Tuning a nanobody against a Halobacteriales thioesterase

The starting design is a 116-residue nanobody that sits along a strand of its target, a YbgC/FadM family acyl-CoA thioesterase from Halobacteriales. All structures and binding effects here come from computation, not experiment.

Target: MHDLYENDVRFEETDAQGIVFYGNYVTYQDEAFTEYLDAIGFDYQSFEDRDWDVHVVNVELDYRGSAEFRDRLVNAVRISAISESSLTFEYECRRKADDELLAEGSVTHVAVDESGSPTRIPDEFRDAVVEFQDEPPEPV

Starting nanobody: QLQLVESGGGLVQAGGSMRLSCAASGSIIGVLNGWHRQAPGKQRELVAAIDDVIIMRTDSVKGRFTISRDNTKNTVYLQMNSLKVEDTAVYYCARNEDIDRLKFYWGQGTQVTVSS

Predicted structure:
Amino acid sequence: MHDLYENDVRFEETDAQGIVFYGNYVTYQDEAFTEYLDAIGFDYQSFEDRDWDVHVVNVELDYRGSAEFRDRLVNAVRISAISESSLTFEYECRRKADDELLAEGSVTHVAVDESGSPTRIPDEFRDAVVEFQDEPPEPV
Amino acid sequence: QLQLVESGGGLVQAGGSMRLSCAASGSIIGVLNGWHRQAPGKQRELVAAIDDVIIMRTDSVKGRFTISRDNTKNTVYLQMNSLKVEDTAVYYCARNEDIDRLKFYWGQGTQVTVSS
Repeated sequence: MHDLYENDVRFEETDAQGIVFYGNYVTYQDEAFTEYLDAIGFDYQSFEDRDWDVHVVNVELDYRGSAEFRDRLVNAVRISAISESSLTFEYECRRKADDELLAEGSVTHVAVDESGSPTRIPDEFRDAVVEFQDEPPEPV
Repeated sequence: QLQLVESGGGLVQAGGSMRLSCAASGSIIGVLNGWHRQAPGKQRELVAAIDDVIIMRTDSVKGRFTISRDNTKNTVYLQMNSLKVEDTAVYYCARNEDIDRLKFYWGQGTQVTVSS
């Protein structure tokens, strides 16, 4: 996994007890995936200019610990599987100060063409992922 | 007015199973619905939540509890298997229309009691 996105917990992200409201982890994983795409040359601007796009179809998150106001979080992503038209990445969020695992999960996207129909994830994307990661994703 | 009505709670032996239902008076499509629980002397905590693409859960129920929904009945379900005494709590159905904000609409709650 690559540590792709670091953030400081903001006051507005916490509940009355000073604990991060769990819905914010959906935003944190999305930011980390955006940084992943940037790192492999498929930034948001470049992605919108293509004849294909990815849409999230599944987000599964498991919460193990609590983050507090002003904690610094480290968000890591690894693409674990690429099929014909879908990709799945694994996500981990840890507190930087003590390396505590706070949340983990997986997110699945489907590649779609201009009509919104599922389409093949292009070879250049697959090649970029293989080049970037130490261990390649699993095939279909 | 929006209403959330829980049902299906009660007494169950440890290792047993139970299914909770939450009937909503309006559509559940496009909103985050879920279950929270409050054990005696503790704060209310997330158990599991679901919307069109998202599933969230506390790690202690992973593999034991499954959240699902029936959009035609505007009903959200929590299937609870392999119940433990520590699962004893009041279970509240919850609706959140803005995942980034701590604003919930709550049901009245249903008691789940797991005996050893």

Numbering runs sequentially along each chain, not by an antibody scheme. The nanobody's CDR2 and the framework just after it form backbone hydrogen bonds with target V59, L61 and Y63, while its R57 makes salt bridges with target E60 and D62. Nanobody H36, L46 and M56 gather around target Y22, and CDR3 reaches target D15, F21, V26 and T27.

Every mutation is in the nanobody. Each design is built from the best one so far, called the reference, and compared with it.

1. D100N changes a CDR3 aspartate that hydrogen-bonds to target T27. The design ranks higher and becomes the reference. Asparagine keeps that bond and also bonds to target N24, probably because its amide can donate hydrogen bonds as well as accept them.

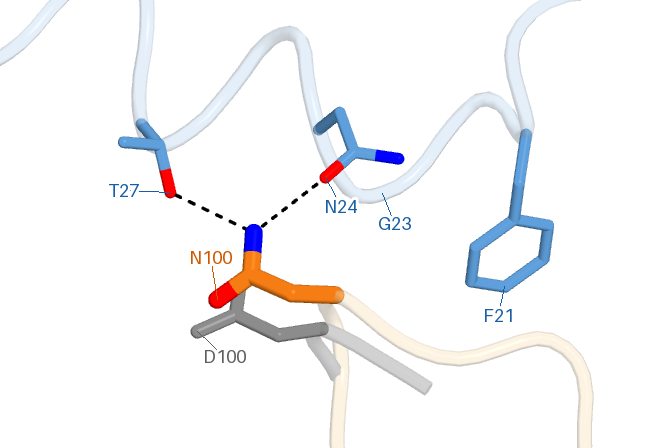
D100N, with the old side chain gray, the new one orange, and target F21, G23, N24 and T27 blue. Each close-up shows one of several predicted models, with close polar atoms joined by dashes; a bond that most other predictions lack is treated as absent in the text.

2. N33M replaces a CDR1 asparagine that has no lasting contact with the target. Predicted affinity increases, and the mutation is kept. Methionine makes no stable contact either, so the interface offers no direct explanation.

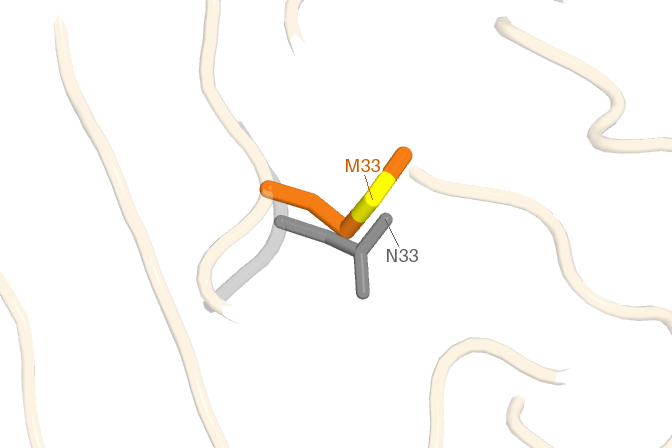
N33M, with no target residue near enough to draw.

3. L102I swaps a CDR3 leucine resting against target D15 and F21 for its isomer. The ranking hardly moves, so leucine stays. Isoleucine touches the same residues, suggesting that this spot is indifferent to where the side chain branches.

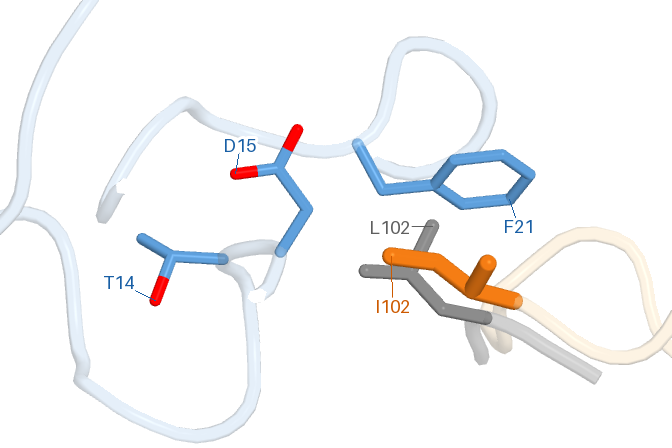
L102I beside target T14, D15 and F21.

4. M56V/R57I/T58R rewrites part of CDR2. M56 lies against target Y22 and Y63, R57 pairs with target E60 and D62, and T58 grazes target Y63. This is a far poorer predicted binder and is dropped. The model cannot place it reliably. Lost packing and salt bridges are plausible causes, but no single mutation can be blamed.

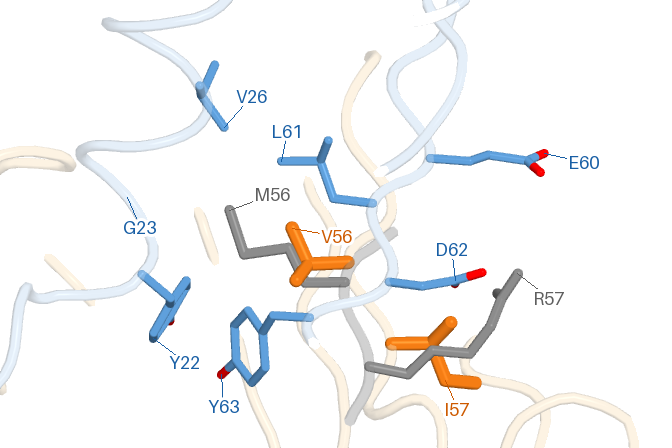
M56V and R57I with target Y22, E60, D62, Y63 and their neighbors.

5. M56F puts an aromatic ring in place of the methionine touching target Y22 and Y63. Predicted affinity decreases sharply, and M56 stays. Phenylalanine keeps those contacts and also reaches target G23, V26 and L61, but nanobody I99 loses its hold on target G23 and V26. The rigid ring may crowd CDR3 away.

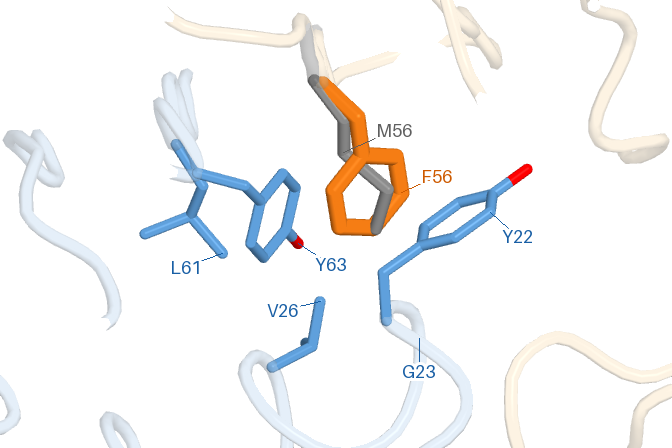
M56F among target Y22, G23, V26, L61 and Y63.

6. I55L/L102K alters a CDR2 residue whose backbone bonds to target V59 and L61, along with the CDR3 leucine on target D15 and F21. The predicted effect is positive, and both mutations carry forward. L55 keeps the backbone bonds and leans on target E60, which loses its salt bridge to nanobody R57. K102 retains its packing and adds a salt bridge to target D15. Either mutation could account for the gain.

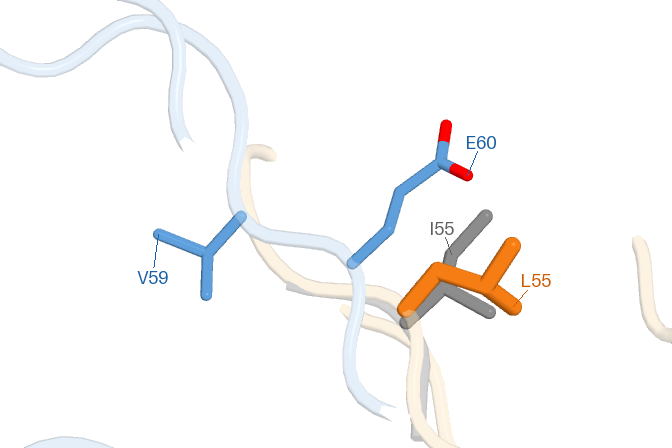
I55L next to target V59 and E60.

7. M56Y places tyrosine at the CDR2 position that meets target Y22 and Y63. The design ranks far lower and is set aside. No dependable pose emerges, so its contacts are unknown. Together with the phenylalanine result, this suggests that the site accommodates a flexible chain much better than a ring.

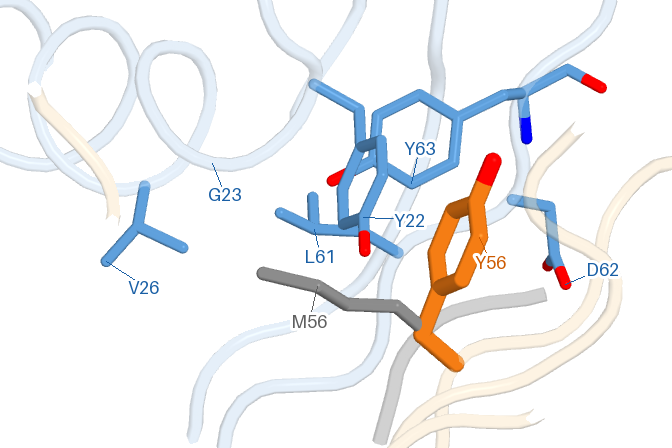
M56Y overlaid on the reference pose, near target Y22, V26, L61 and Y63.

8. I54T/L55R/K102P changes CDR2 and CDR3 together. I54 touches target V26 and V59, L55 lies against target E60, and K102 contacts target F21 and pairs with target D15. The design is predicted to bind more tightly and takes over as the reference. T54 touches only target V59, while R55 keeps the backbone bonds and gains a hydrogen bond to target N58. P102 preserves the packing without the salt bridge. The new bond or a proline-stiffened loop may help, though their effects cannot be separated.

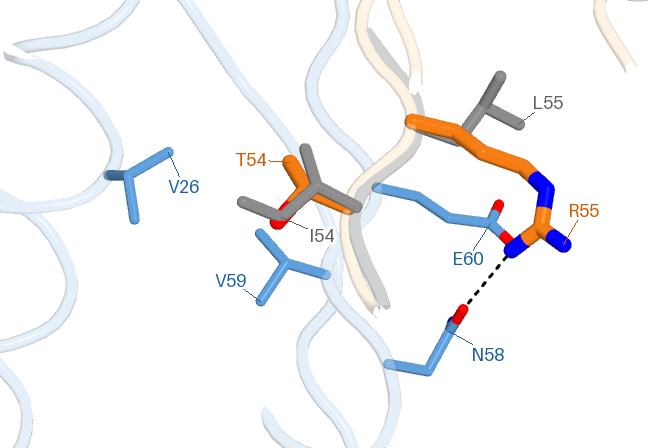
I54T and L55R with target V26, N58, V59 and E60.

9. D51V removes a CDR2 charge that makes no persistent contact with the target. It ranks higher and joins the reference. Valine also stays off the target, but nanobody L32 now meets target F21 and Y22, and nanobody A49 meets that same tyrosine. The benefit may be indirect, with nearby residues settling closer to the aromatic patch.

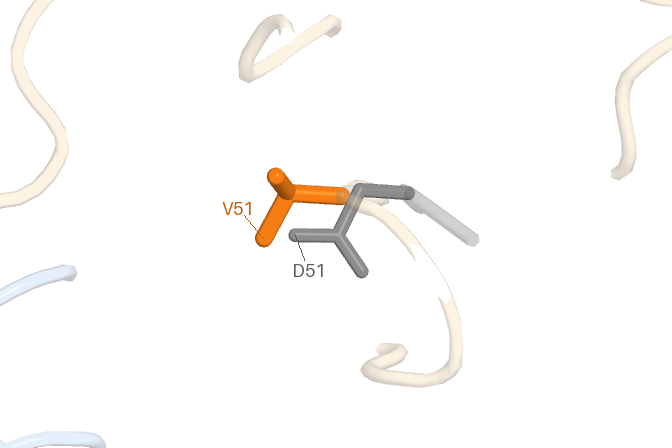
D51V, with no target residue within drawing range.

10. A49I enlarges the small CDR2 side chain now touching target Y22. The predicted effect is strongly negative, so alanine remains. Isoleucine still touches the tyrosine, but nanobody L32 no longer does, and nanobody R57 loses its salt bridge to target E60 and its packing against target D62. Despite new contacts elsewhere, the added bulk seems to disturb a close fit.

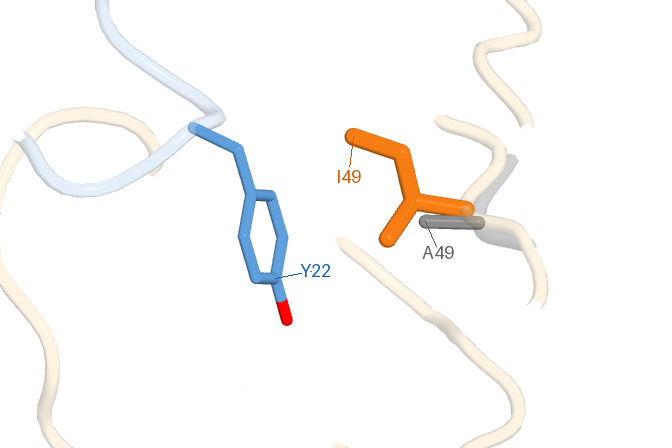
A49I beside target Y22.

11. R101E reverses the charge of a CDR3 arginine paired with target E12. Predicted affinity is essentially unchanged, and the reference keeps arginine. Glutamate merely brushes target F21, and nanobody L32 slips off target Y22. The salt bridge apparently contributes little, as is common for charges exposed to water.

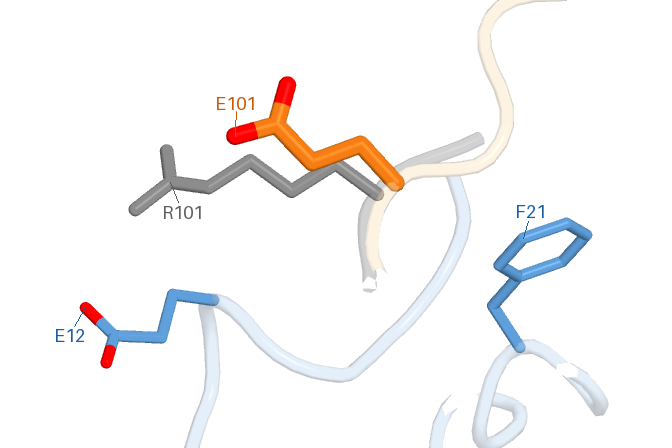
R101E with target E12 and F21.

12. I99L reshapes the CDR3 side chain lying on target G23 and V26. The design ranks about level with the reference and is not adopted. Leucine covers the same residues, which likely explains the tie. Nanobody R101 loses its salt bridge to target E12, again without evident cost.

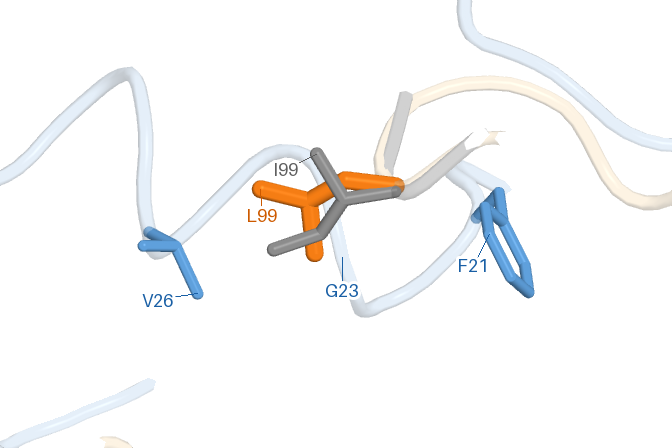
I99L near target F21, G23 and V26.

13. D98P puts proline in place of a CDR3 aspartate that only skims target F21. This design is predicted to bind more weakly, so D98 stays. Proline makes no lasting contact. Nanobody N96 gains contact with target F21, but nanobody I99 leaves target G23 and V26, and nanobody R57 loses its pairing with target E60. Proline's restricted backbone may bend the loop unfavorably here.

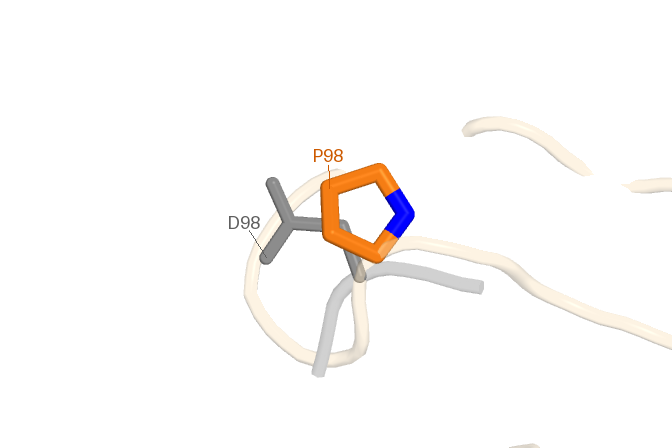
D98P, with no target residue close enough to show.

14. R55W/F104L replaces the CDR2 arginine that engages target N58 and E60 and the CDR3 phenylalanine against target F21 and Y22. Predicted affinity decreases, and neither mutation is kept. W55 holds the backbone bonds but gives up arginine's hydrogen bond and salt bridge, while L104 reaches only target F21. The cost could come from the lost polar contacts, reduced aromatic packing, or both.

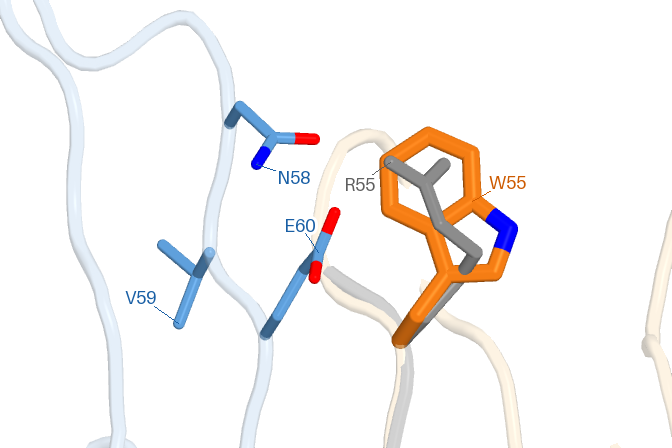
R55W alongside target N58, V59 and E60.

15. N96V makes a CDR3 residue at the fringe of target F21 hydrophobic. The predicted effect is roughly neutral, and the reference stands. Valine settles against that ring, while nanobody I99 shifts from target G23 and V26 toward target F21 and N24. The loop appears to trade one set of contacts for another of similar worth.

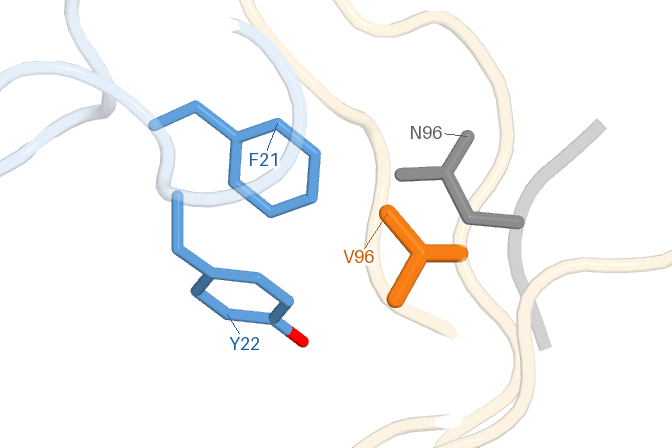
N96V near target F21 and Y22.

16. V53T/T54M/M56I changes CDR2, where V53 touches target V56, V57 and N58, T54 touches target V59, and M56 touches target Y22, L61 and Y63. The result is a much poorer predicted binder and is discarded. T53 loses target V56 and N58. M54 and I56 both reach target V26, but I56 loses target Y63, and the nanobody's R55 and R57 shed polar contacts. The outcome fits a sensitive position 56, although the other mutations may share responsibility.

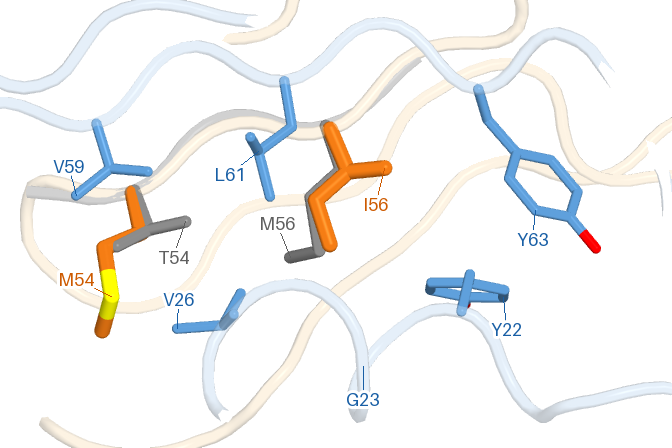
T54M and M56I with target Y22, V26, V59, L61 and Y63.

17. R55T/R57Y removes the CDR2 arginines that between them engage target N58, E60 and D62. The design ranks much lower, so both arginines stay. The backbone bonds survive and Y57 rests on target E60, but the salt bridges from these positions vanish, as does the hydrogen bond to target N58. This acidic strand probably favors positive charge in addition to backbone pairing.

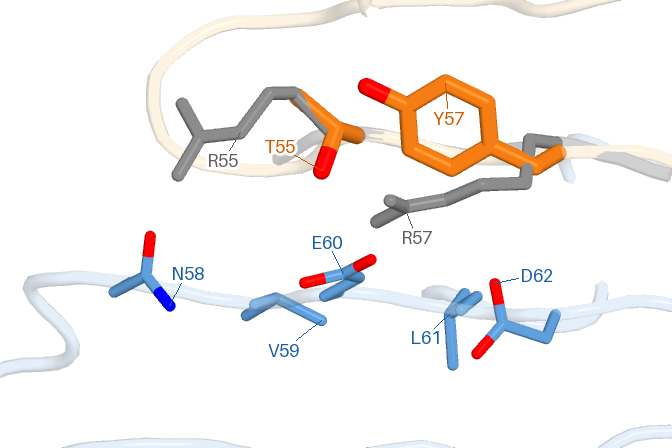
R55T and R57Y along target N58 through D62.

18. I99T/N100Q alters the CDR3 isoleucine on target G23 and V26 and the asparagine bonded to target N24 and T27. Predicted affinity stays about the same, and the reference is unchanged. T99 makes only glancing contacts, while Q100 still bonds to both of asparagine's partners. An amide of either length seems to serve, and isoleucine's packing looks dispensable in this combination.

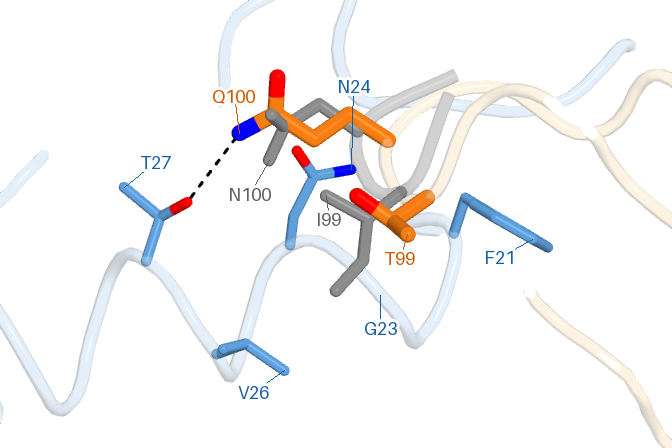
I99T and N100Q with target F21, G23, N24, V26 and T27.

The best overall is design 9, which carries N33M/D51V/I54T/I55R/D100N/L102P relative to the start. It ranks far higher than the starting nanobody, and its interface is predicted with confidence.

Final nanobody: QLQLVESGGGLVQAGGSMRLSCAASGSIIGVLMGWHRQAPGKQRELVAAIVDVTRMRTDSVKGRFTISRDNTKNTVYLQMNSLKVEDTAVYYCARNEDINRPKFYWGQGTQVTVSS

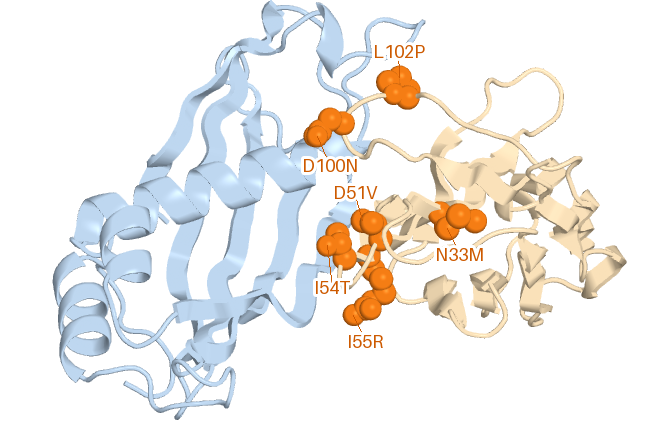
The whole final complex, with the target pale blue, the nanobody pale orange, and side chains that differ from the start as orange spheres.

Against this target, the predictions favor a binder that pairs its backbone with target V59, L61 and Y63 and meets the acidic E60 and D62 between them with positive charge. Nanobody R55, R57 and K62 supply that charge, and R55 also hydrogen-bonds to target N58.

They also favor closely fitted, mostly hydrophobic side chains around target F21, Y22 and Y63, provided by nanobody L32, H36, L46, A49, M56 and F104. Among the residues tried, small alanine does best at 49 and flexible methionine at 56. In CDR3, an amide at 100 suits target N24 and T27, while nanobody positions 96, 99, 101 and 102 tolerate some variety. Nanobody M33 and V51 improve predicted binding without stable target contacts of their own.

The predictions argue against an aromatic ring at nanobody position 56, added bulk at 49, proline at 98, and removing the arginines at 55 and 57 together. As M56F shows, a side chain can touch more of the target and still make a much poorer predicted binder.